# An antibody Fv against a DUF1488 family protein

The starting design was an antibody Fv docked against a DUF1488 family protein from Noviherbaspirillum, with its heavy chain across the target's strands and its light chain beside a helix. All structures and binding outcomes described here are computational predictions, untested by experiment. Residues are numbered sequentially along each chain, and those without a heavy or light label belong to the target.

Target sequence: MANAQTVNARNPGLWISIKINADEFVVLLSDEALRKRFMDQSVGATPRAAYRKHRKLIDEVARRKFLQGCPRPITVGVDDFN

Starting design: VH: QVQLVQSGAEVKKPGSSVKVSCKASGGSFSKYAISWVRQAPGQGLEWMGWIIPSQDVVNYAQKFQGRVIITADESSNTAYMELNSLKSEDTAVYYCAKNQKFYSDSSSNFLTLTFGIWGQGTMVTVSS VL: DIVLTQTPLSLPVSLGDQASISCRSSQSLLDSDGDIYLHWYLQKPGQSPKLLIYKVSNRASGVPDRFSGSGSGTDFTLKISRVEAEDLGVYFCSQSYGFESVTFGAGTKLELK

Predicted starting complex, target first:
Amino acid sequence: MANAQTVNARNPGLWISIKINADEFVVLLSDEALRKRFMDQSVGATPRAAYRKHRKLIDEVARRKFLQGCPRPITVGVDDFN
Amino acid sequence: QVQLVQSGAEVKKPGSSVKVSCKASGGSFSKYAISWVRQAPGQGLEWMGWIIPSQDVVNYAQKFQGRVIITADESSNTAYMELNSLKSEDTAVYYCAKNQKFYSDSSSNFLTLTFGIWGQGTMVTVSS
Amino acid sequence: DIVLTQTPLSLPVSLGDQASISCRSSQSLLDSDGDIYLHWYLQKPGQSPKLLIYKVSNRASGVPDRFSGSGSGTDFTLKISRVEAEDLGVYFCSQSYGFESVTFGAGTKLELK
Repeated sequence: MANAQTVNARNPGLWISIKINADEFVVLLSDEALRKRFMDQSVGATPRAAYRKHRKLIDEVARRKFLQGCPRPITVGVDDFN
Repeated sequence: QVQLVQSGAEVKKPGSSVKVSCKASGGSFSKYAISWVRQAPGQGLEWMGWIIPSQDVVNYAQKFQGRVIITADESSNTAYMELNSLKSEDTAVYYCAKNQKFYSDSSSNFLTLTFGIWGQGTMVTVSS
Repeated sequence: DIVLTQTPLSLPVSLGDQASISCRSSQSLLDSDGDIYLHWYLQKPGQSPKLLIYKVSNRASGVPDRFSGSGSGTDFTLKISRVEAEDLGVYFCSQSYGFESVTFGAGTKLELK
């Protein structure tokens, strides 16, 4: 077996679990995507609050990327919401 | 129900390495994070790192960076923790733990470092 | 790193007593969305830790309602309304900040007088 890639990215994010049929899979929502597309610019906005507010859309994008067979690690980025 | 079963106790000399296994039974763990936590005799708990096998991603606690290697084999439902350059202060029980998928909050899919299922522990003794 | 300080380190009780265990954080655990990732574990003698309380006050599955958690900011408390023999052991508080790191308190040993 090969060693997994270390997560020390300069652009961290939010790890979420998405449901696909009877299975669940984890994906990374990039900090950039959350900040640029979903976070309120006012004081108090957070990545978790942004995800909760837009959960349906974000989960569907993540699910689509997983089903498309994207290379691991599967990350949802800014360009996934164009 | 998922259970985590770890490999047996080990006695090691300083300067050597140990590799502890953690096998999931009753379900797959590969889609979530598996953490390693150790406990020196009579002491508290110390998180060492996690792996998300389905993403081929690992994260190490800063204290163990460079000494610990965490891996997994999805086909055998087994995670591994290898600790190198052992010292006497590495004598501890080493636990694997599966992160809790969610709190009871149905609106949240967040992974957290909250450990809902633990292995039985593996005693590693480092002595000259 | 965030340091969690538990008091007392040892708590002698009689069965049926109310018990209270404190966990104090070196910095506020309250994030801007109001979530606090402070948790409590029980380790009975010779056993692995078990999750009792997550996110300050939520009981894990199968945990009796005599266990309750409270607190905010830097000060957190675990209470046991009526101690039973099966509750004896060491209680650890823990914080997790996002998915990046975990720290534990040193533990509070709940033991018979």

Heavy CDR-H2 paired with the target's backbone at Gln5 and Val7 and covered Trp15, Val26 and Pro73. CDR-H3 ran along the strand from Trp15 to Ser17, resting heavy Phe110 against Ile16, Arg48 and Tyr51. Aspartates in light CDR-L1 formed salt bridges with Arg48 and Arg52. This design served as the first lead.

## Heavy Val57→Ile + light Phe99→Pro

As far as predicted binding went, heavy Val57→Ile + light Phe99→Pro was neutral. In CDR-H2, the larger isoleucine kept Trp15 and Pro73 but exchanged Val7 for Val26. The proline in CDR-L3 lay against Trp15, as phenylalanine had. Although the pose shifted, both side chains remained nonpolar, which may explain why this surface tolerated them.

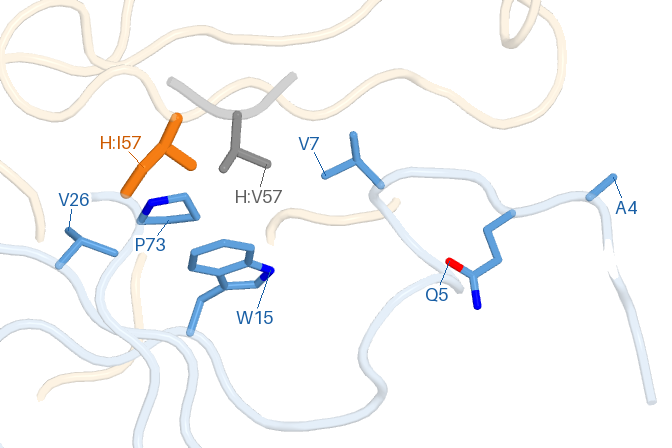
Heavy Val57→Ile near Val7, Trp15, Val26 and Pro73, with the old side chain gray, the new one orange and target residues blue. Only one of the repeated predictions is pictured each time, with dashes for its possible hydrogen bonds; the description keeps to bonds found in a majority of the models.

## Heavy Gln55→Glu + light Tyr37→Val

The candidate with heavy Gln55→Glu + light Tyr37→Val was predicted to associate about as readily as the current lead. In CDR-H2, glutamine had touched Trp15, Val26, Pro73 and Ile74. Glutamate retained only Val26 and took over the Arg72 salt bridge from heavy Asp56. In CDR-L1, valine lost the tyrosine's hydrogen bond and packing with Arg48, suggesting that these were dispensable here.

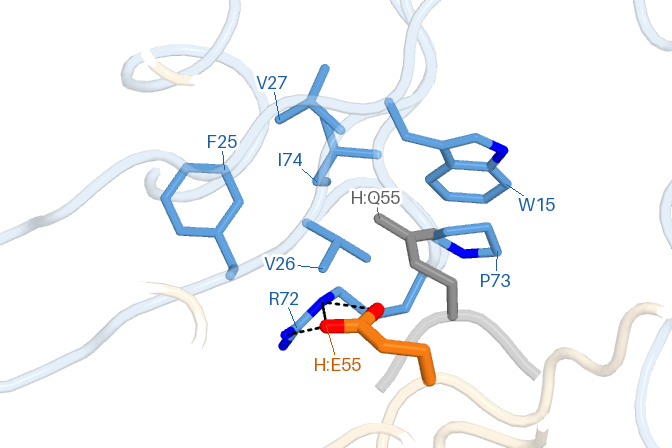
Heavy Gln55→Glu among Trp15, Val26, Arg72, Pro73 and Ile74.

## Heavy Gln55→Glu

On its own, heavy Gln55→Glu was an affinity-neutral change in the model. Glutamate kept a hydrogen bond to the Val26 backbone and paired with Arg72, but heavy Ser54 and heavy Asp56 both released that arginine. The new salt bridge thus appeared to replace existing interactions without adding to them.

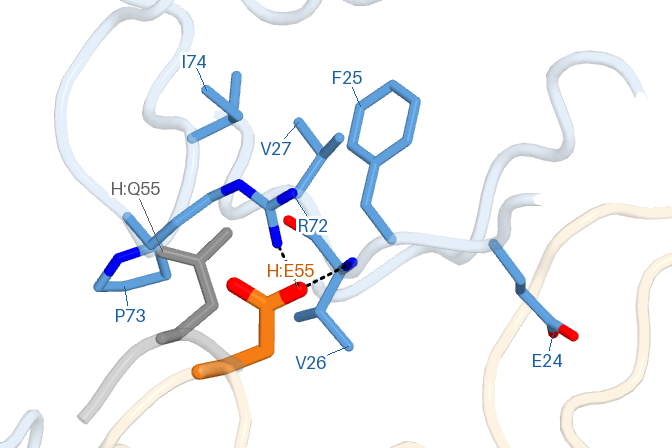
Heavy Gln55→Glu beside Val26, Arg72 and Pro73.

## Heavy Phe102→Leu + heavy Leu111→Val

When the binder took on heavy Phe102→Leu + heavy Leu111→Val, both in CDR-H3, predicted binding hardly changed. The phenylalanine had made no stable contact, and its replacement only grazed Ser17 and Glu24. The shorter valine still covered Trp15 and Ile16 and now met Ser17, but lacked the contact with Val26 and the backbone bond to Trp15.

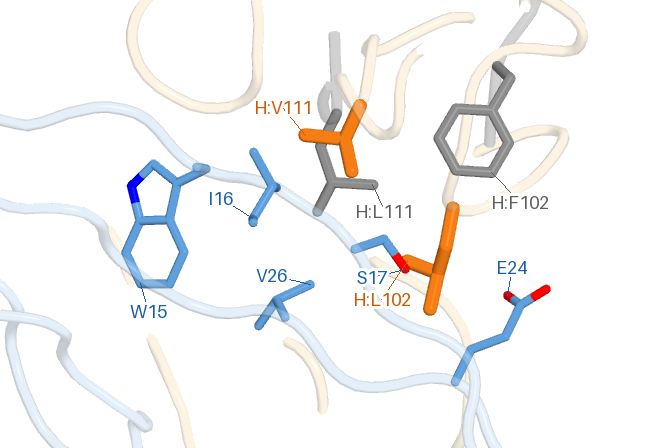
Heavy Leu111→Val and heavy Phe102→Leu near Trp15, Ile16, Ser17, Glu24 and Val26.

## Heavy Gln55→Thr + light Asp31→Arg

For predicted binding, heavy Gln55→Thr + light Asp31→Arg was severely detrimental. No reliable pose emerged, so the new contacts are unknown. Light Asp31 in CDR-L1 had paired with Arg48, and an arginine there could be repelled, while threonine may have been too short to reach glutamine's partners around Val26. Either mutation could have been responsible.

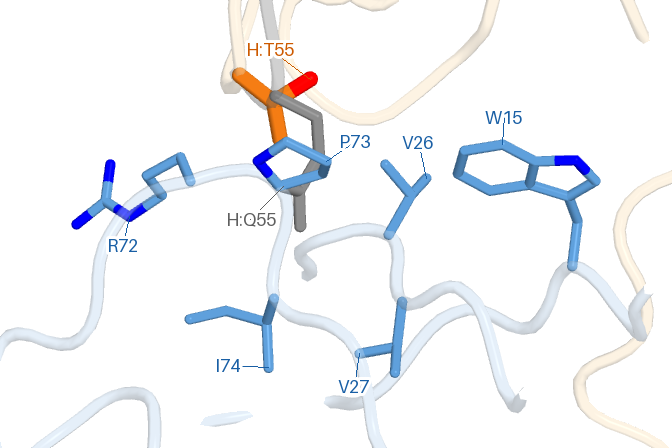
Heavy Gln55→Thr shown with Trp15, Val26, Arg72 and Pro73.

## Heavy Gln55→Tyr + heavy Ser108→Gln

The candidate carrying heavy Gln55→Tyr + heavy Ser108→Gln was expected to associate less readily than the current lead. Tyrosine bonded to the backbone of Glu24 and Val26 and lay against Phe25 and Arg72, giving up Trp15, Pro73 and Ile74. In CDR-H3, glutamine lost the serine's faint contact with Arg55. Neighbouring CDR-H2 contacts also disappeared, perhaps displaced by the bulky ring, though neither mutation was isolated.

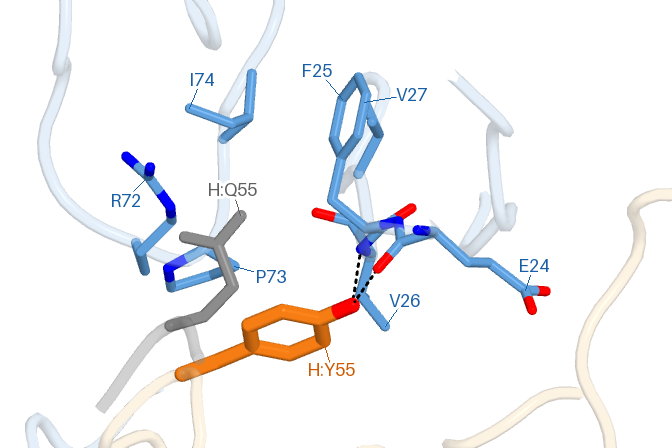
Heavy Gln55→Tyr beside Glu24, Phe25, Val26 and Arg72.

## Heavy Asn109→Tyr + light Gly34→Ser

In the modelled complex, heavy Asn109→Tyr + light Gly34→Ser enhanced affinity, and this candidate became the current lead. The CDR-H3 asparagine had hydrogen-bonded to Tyr51, Arg55 and Asp59 on the helix. Tyrosine kept the backbone pairing with Ser17 but reached Glu24 instead. Heavy Ser106 now bonded to Arg55, and heavy Ser107 to Arg63 and the Lys19 backbone, suggesting that the loop had settled further along the strand. Light position 34, in CDR-L1, made no stable contact before or after.

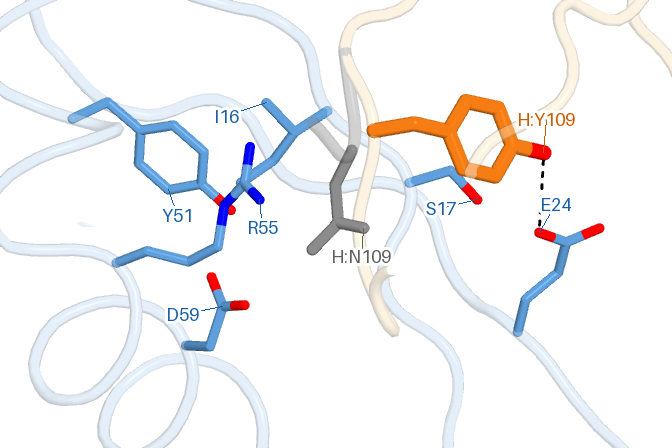
Heavy Asn109→Tyr with Ser17, Glu24, Tyr51, Arg55 and Asp59.

## Heavy Val57→Ile + heavy Tyr109→Asn

Introducing heavy Val57→Ile + heavy Tyr109→Asn brought a loss of predicted binding. Isoleucine touched Pro73 just as valine had. The restored asparagine returned to the helix, and the recently gained bonds from heavy Ser106 and heavy Ser107 vanished. Because light Ser34 was still present, this pointed to the tyrosine as the likelier source of the preceding gain.

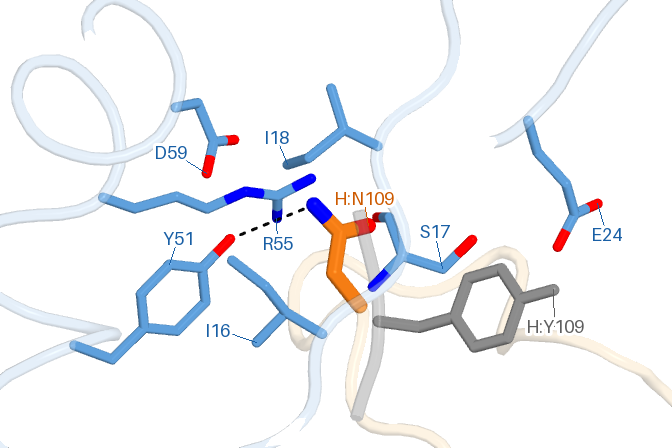
Heavy Tyr109→Asn with Ser17, Glu24, Tyr51, Arg55 and Asp59.

## Heavy Gln55→Glu

Against the tyrosine-bearing lead, heavy Gln55→Glu was beneficial to predicted binding and was carried forward. Glutamine here touched only Phe25 and Val26. Glutamate preserved the packing and backbone bond at Val26 and added the Arg72 salt bridge, this time without costing heavy Ser54 or heavy Asp56 a contact. That difference may explain why a previously neutral mutation now helped.

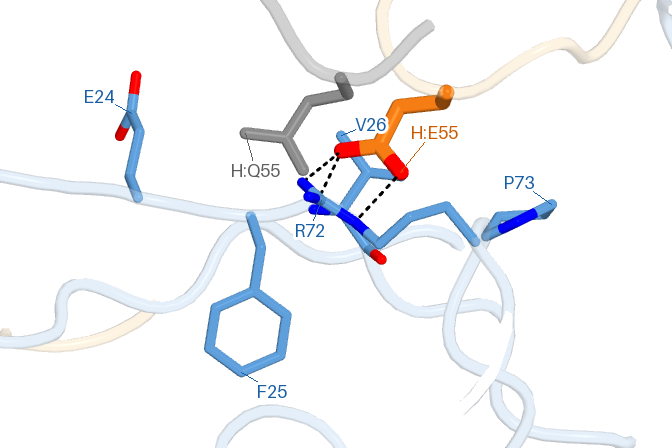
Heavy Gln55→Glu near Phe25, Val26 and Arg72.

## Heavy Val57→Ile + heavy Val58→Lys

With heavy Val57→Ile + heavy Val58→Lys in CDR-H2, the binder was computed to associate about as readily as the current lead. Isoleucine traded Val7 for Trp15 while keeping Pro73. Lysine reproduced the valine's packing on Ala4 and Thr6 and its backbone bonds with Gln5 and Val7. Such main-chain pairing plausibly depends little on the side chain.

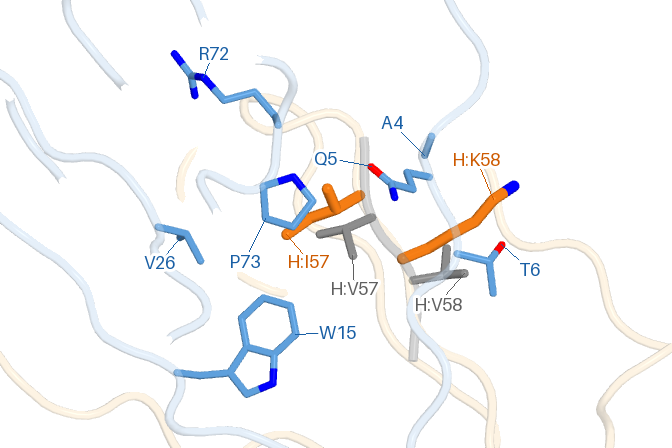
Heavy Val58→Lys and heavy Val57→Ile near Ala4, Gln5, Thr6, Trp15 and Pro73.

## Heavy Ser108→Asn + light Gly98→Glu

Heavy Ser108→Asn + light Gly98→Glu was predicted to be an affinity-reducing change. In the current lead, the serine sat against Ile18 and bonded to Tyr51 and Asp59. Asparagine held none of these, and adjacent heavy Tyr109 lost its Ser17 packing and Glu24 bond. In CDR-L3, glutamate found no stable partner where glycine had brushed Arg48. The space between strand and helix may suit only a small residue, although the second mutation leaves this uncertain.

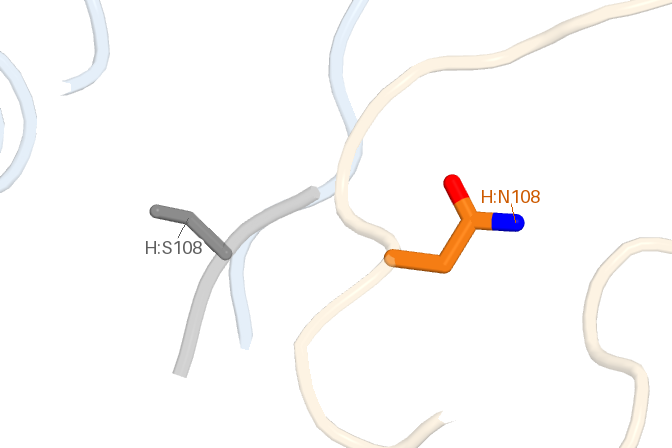
Heavy Ser108→Asn with the old binder laid onto the new pose and no target residue close enough to be drawn.

## Heavy Phe102→Gln + heavy Ser107→Asp

Adopting heavy Phe102→Gln + heavy Ser107→Asp in CDR-H3 improved predicted binding, making this candidate the current lead. Neither residue at heavy position 102 engaged the target steadily. Aspartate kept the serine's backbone pairing with Lys19 but lost its bond to Arg63. Elsewhere, heavy Val57 gained Trp15 and heavy Lys101 lost its salt bridge with Glu24. An added negative charge might suit the nearby basic residues, but the contacts did not explain the gain.

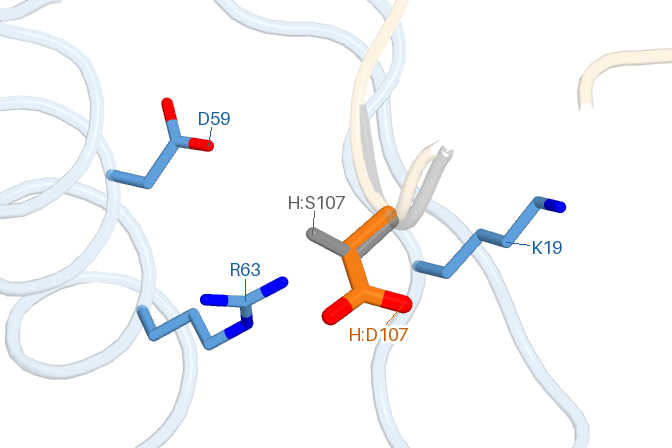
Heavy Ser107→Asp near Lys19, Asp59 and Arg63.

## Light Tyr97→Gly

In terms of modelled binding, light Tyr97→Gly was neutral. This CDR-L3 position only skimmed Arg48 with or without its ring, which therefore seemed to contribute little. Meanwhile, heavy CDR-H2 lost its backbone pairing with Gln5 and gained one with Ala9.

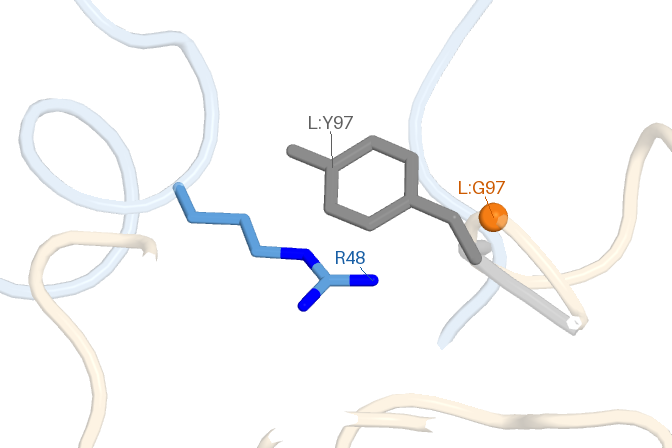
Light Tyr97→Gly beside Arg48.

## Heavy Lys31→Tyr + heavy Asp56→Asn

The heavy Lys31→Tyr + heavy Asp56→Asn candidate was predicted to associate less readily than the current lead. In CDR-H1, tyrosine replaced the salt bridge to Asp23 with packing on Glu24. In CDR-H2, asparagine kept the Gln5 pairing and added contacts with Asn3 and Ala4. CDR-H3 also lost its backbone bonds with Lys19, which, along with the missing Asp23 bridge, may have outweighed the contacts gained.

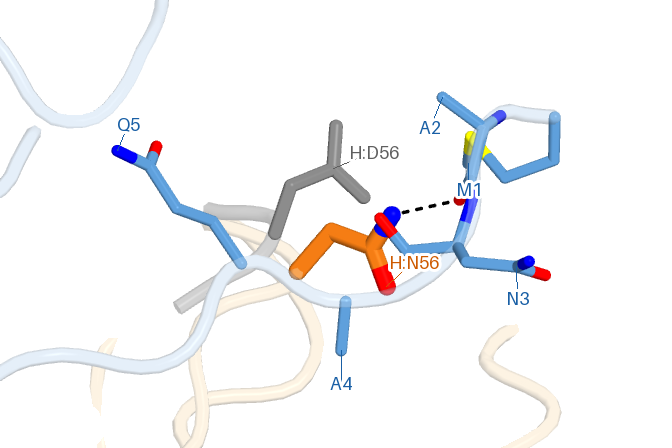
Heavy Asp56→Asn near Asn3, Ala4 and Gln5.

## Heavy Phe110→Tyr

For the binder in complex with the target, heavy Phe110→Tyr left computed affinity essentially unchanged. Both rings at this CDR-H3 position lay against Ile16, Arg48 and Tyr51, and the added hydroxyl made no hydrogen bond of its own.

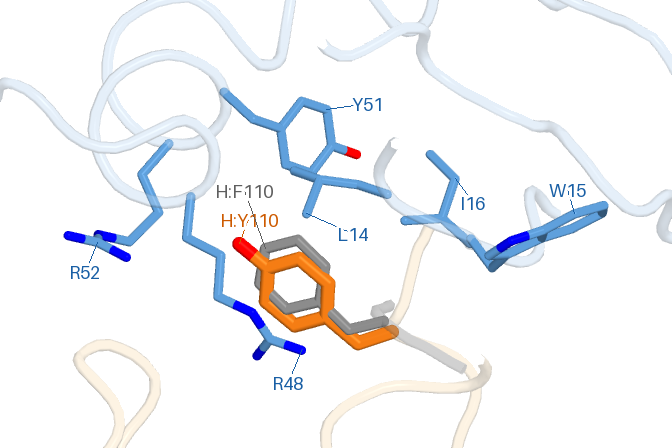
Heavy Phe110→Tyr among Ile16, Arg48 and Tyr51.

## The resulting design

The best design combined heavy Gln55→Glu + heavy Phe102→Gln + heavy Ser107→Asp + heavy Asn109→Tyr + light Gly34→Ser. It was predicted to bind far better than the starting design, and its interface was modelled with confidence.

Final design: VH: QVQLVQSGAEVKKPGSSVKVSCKASGGSFSKYAISWVRQAPGQGLEWMGWIIPSEDVVNYAQKFQGRVIITADESSNTAYMELNSLKSEDTAVYYCAKNQKQYSDSDSYFLTLTFGIWGQGTMVTVSS VL: DIVLTQTPLSLPVSLGDQASISCRSSQSLLDSDSDIYLHWYLQKPGQSPKLLIYKVSNRASGVPDRFSGSGSGTDFTLKISRVEAEDLGVYFCSQSYGFESVTFGAGTKLELK

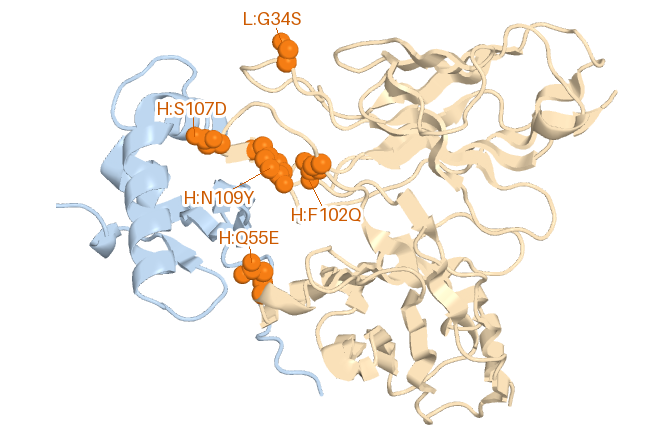
The whole final complex, with the target pale blue, the binder pale orange and side chains that differ from the start as orange spheres.

## What the predictions favor

The predictions favored a CDR-H3 paired with the target's backbone at Trp15, Ser17 and Lys19. Its preferred side chains were a small polar residue at heavy 108, tyrosine at heavy 109 reaching Glu24, an aromatic ring at heavy 110 and an aliphatic residue at heavy 111. Heavy Gln102 and heavy Asp107 helped as a pair, for unclear reasons. In CDR-H2, heavy 57 accepted valine or isoleucine and heavy 58 acted largely through its backbone, while glutamate at heavy 55 paired with Arg72 to advantage once CDR-H3 had rearranged.

Complementary charges framed this core, with heavy Lys31 facing Asp23 and light Asp31 and light Asp33 facing Arg48 and Arg52. Candidates that removed the heavy Lys31 charge, reversed that of light Asp31, enlarged heavy Ser108, restored heavy Asn109 or put threonine or tyrosine at heavy 55 all fared worse in the models. Each carried two mutations, so these are changes to avoid provisionally.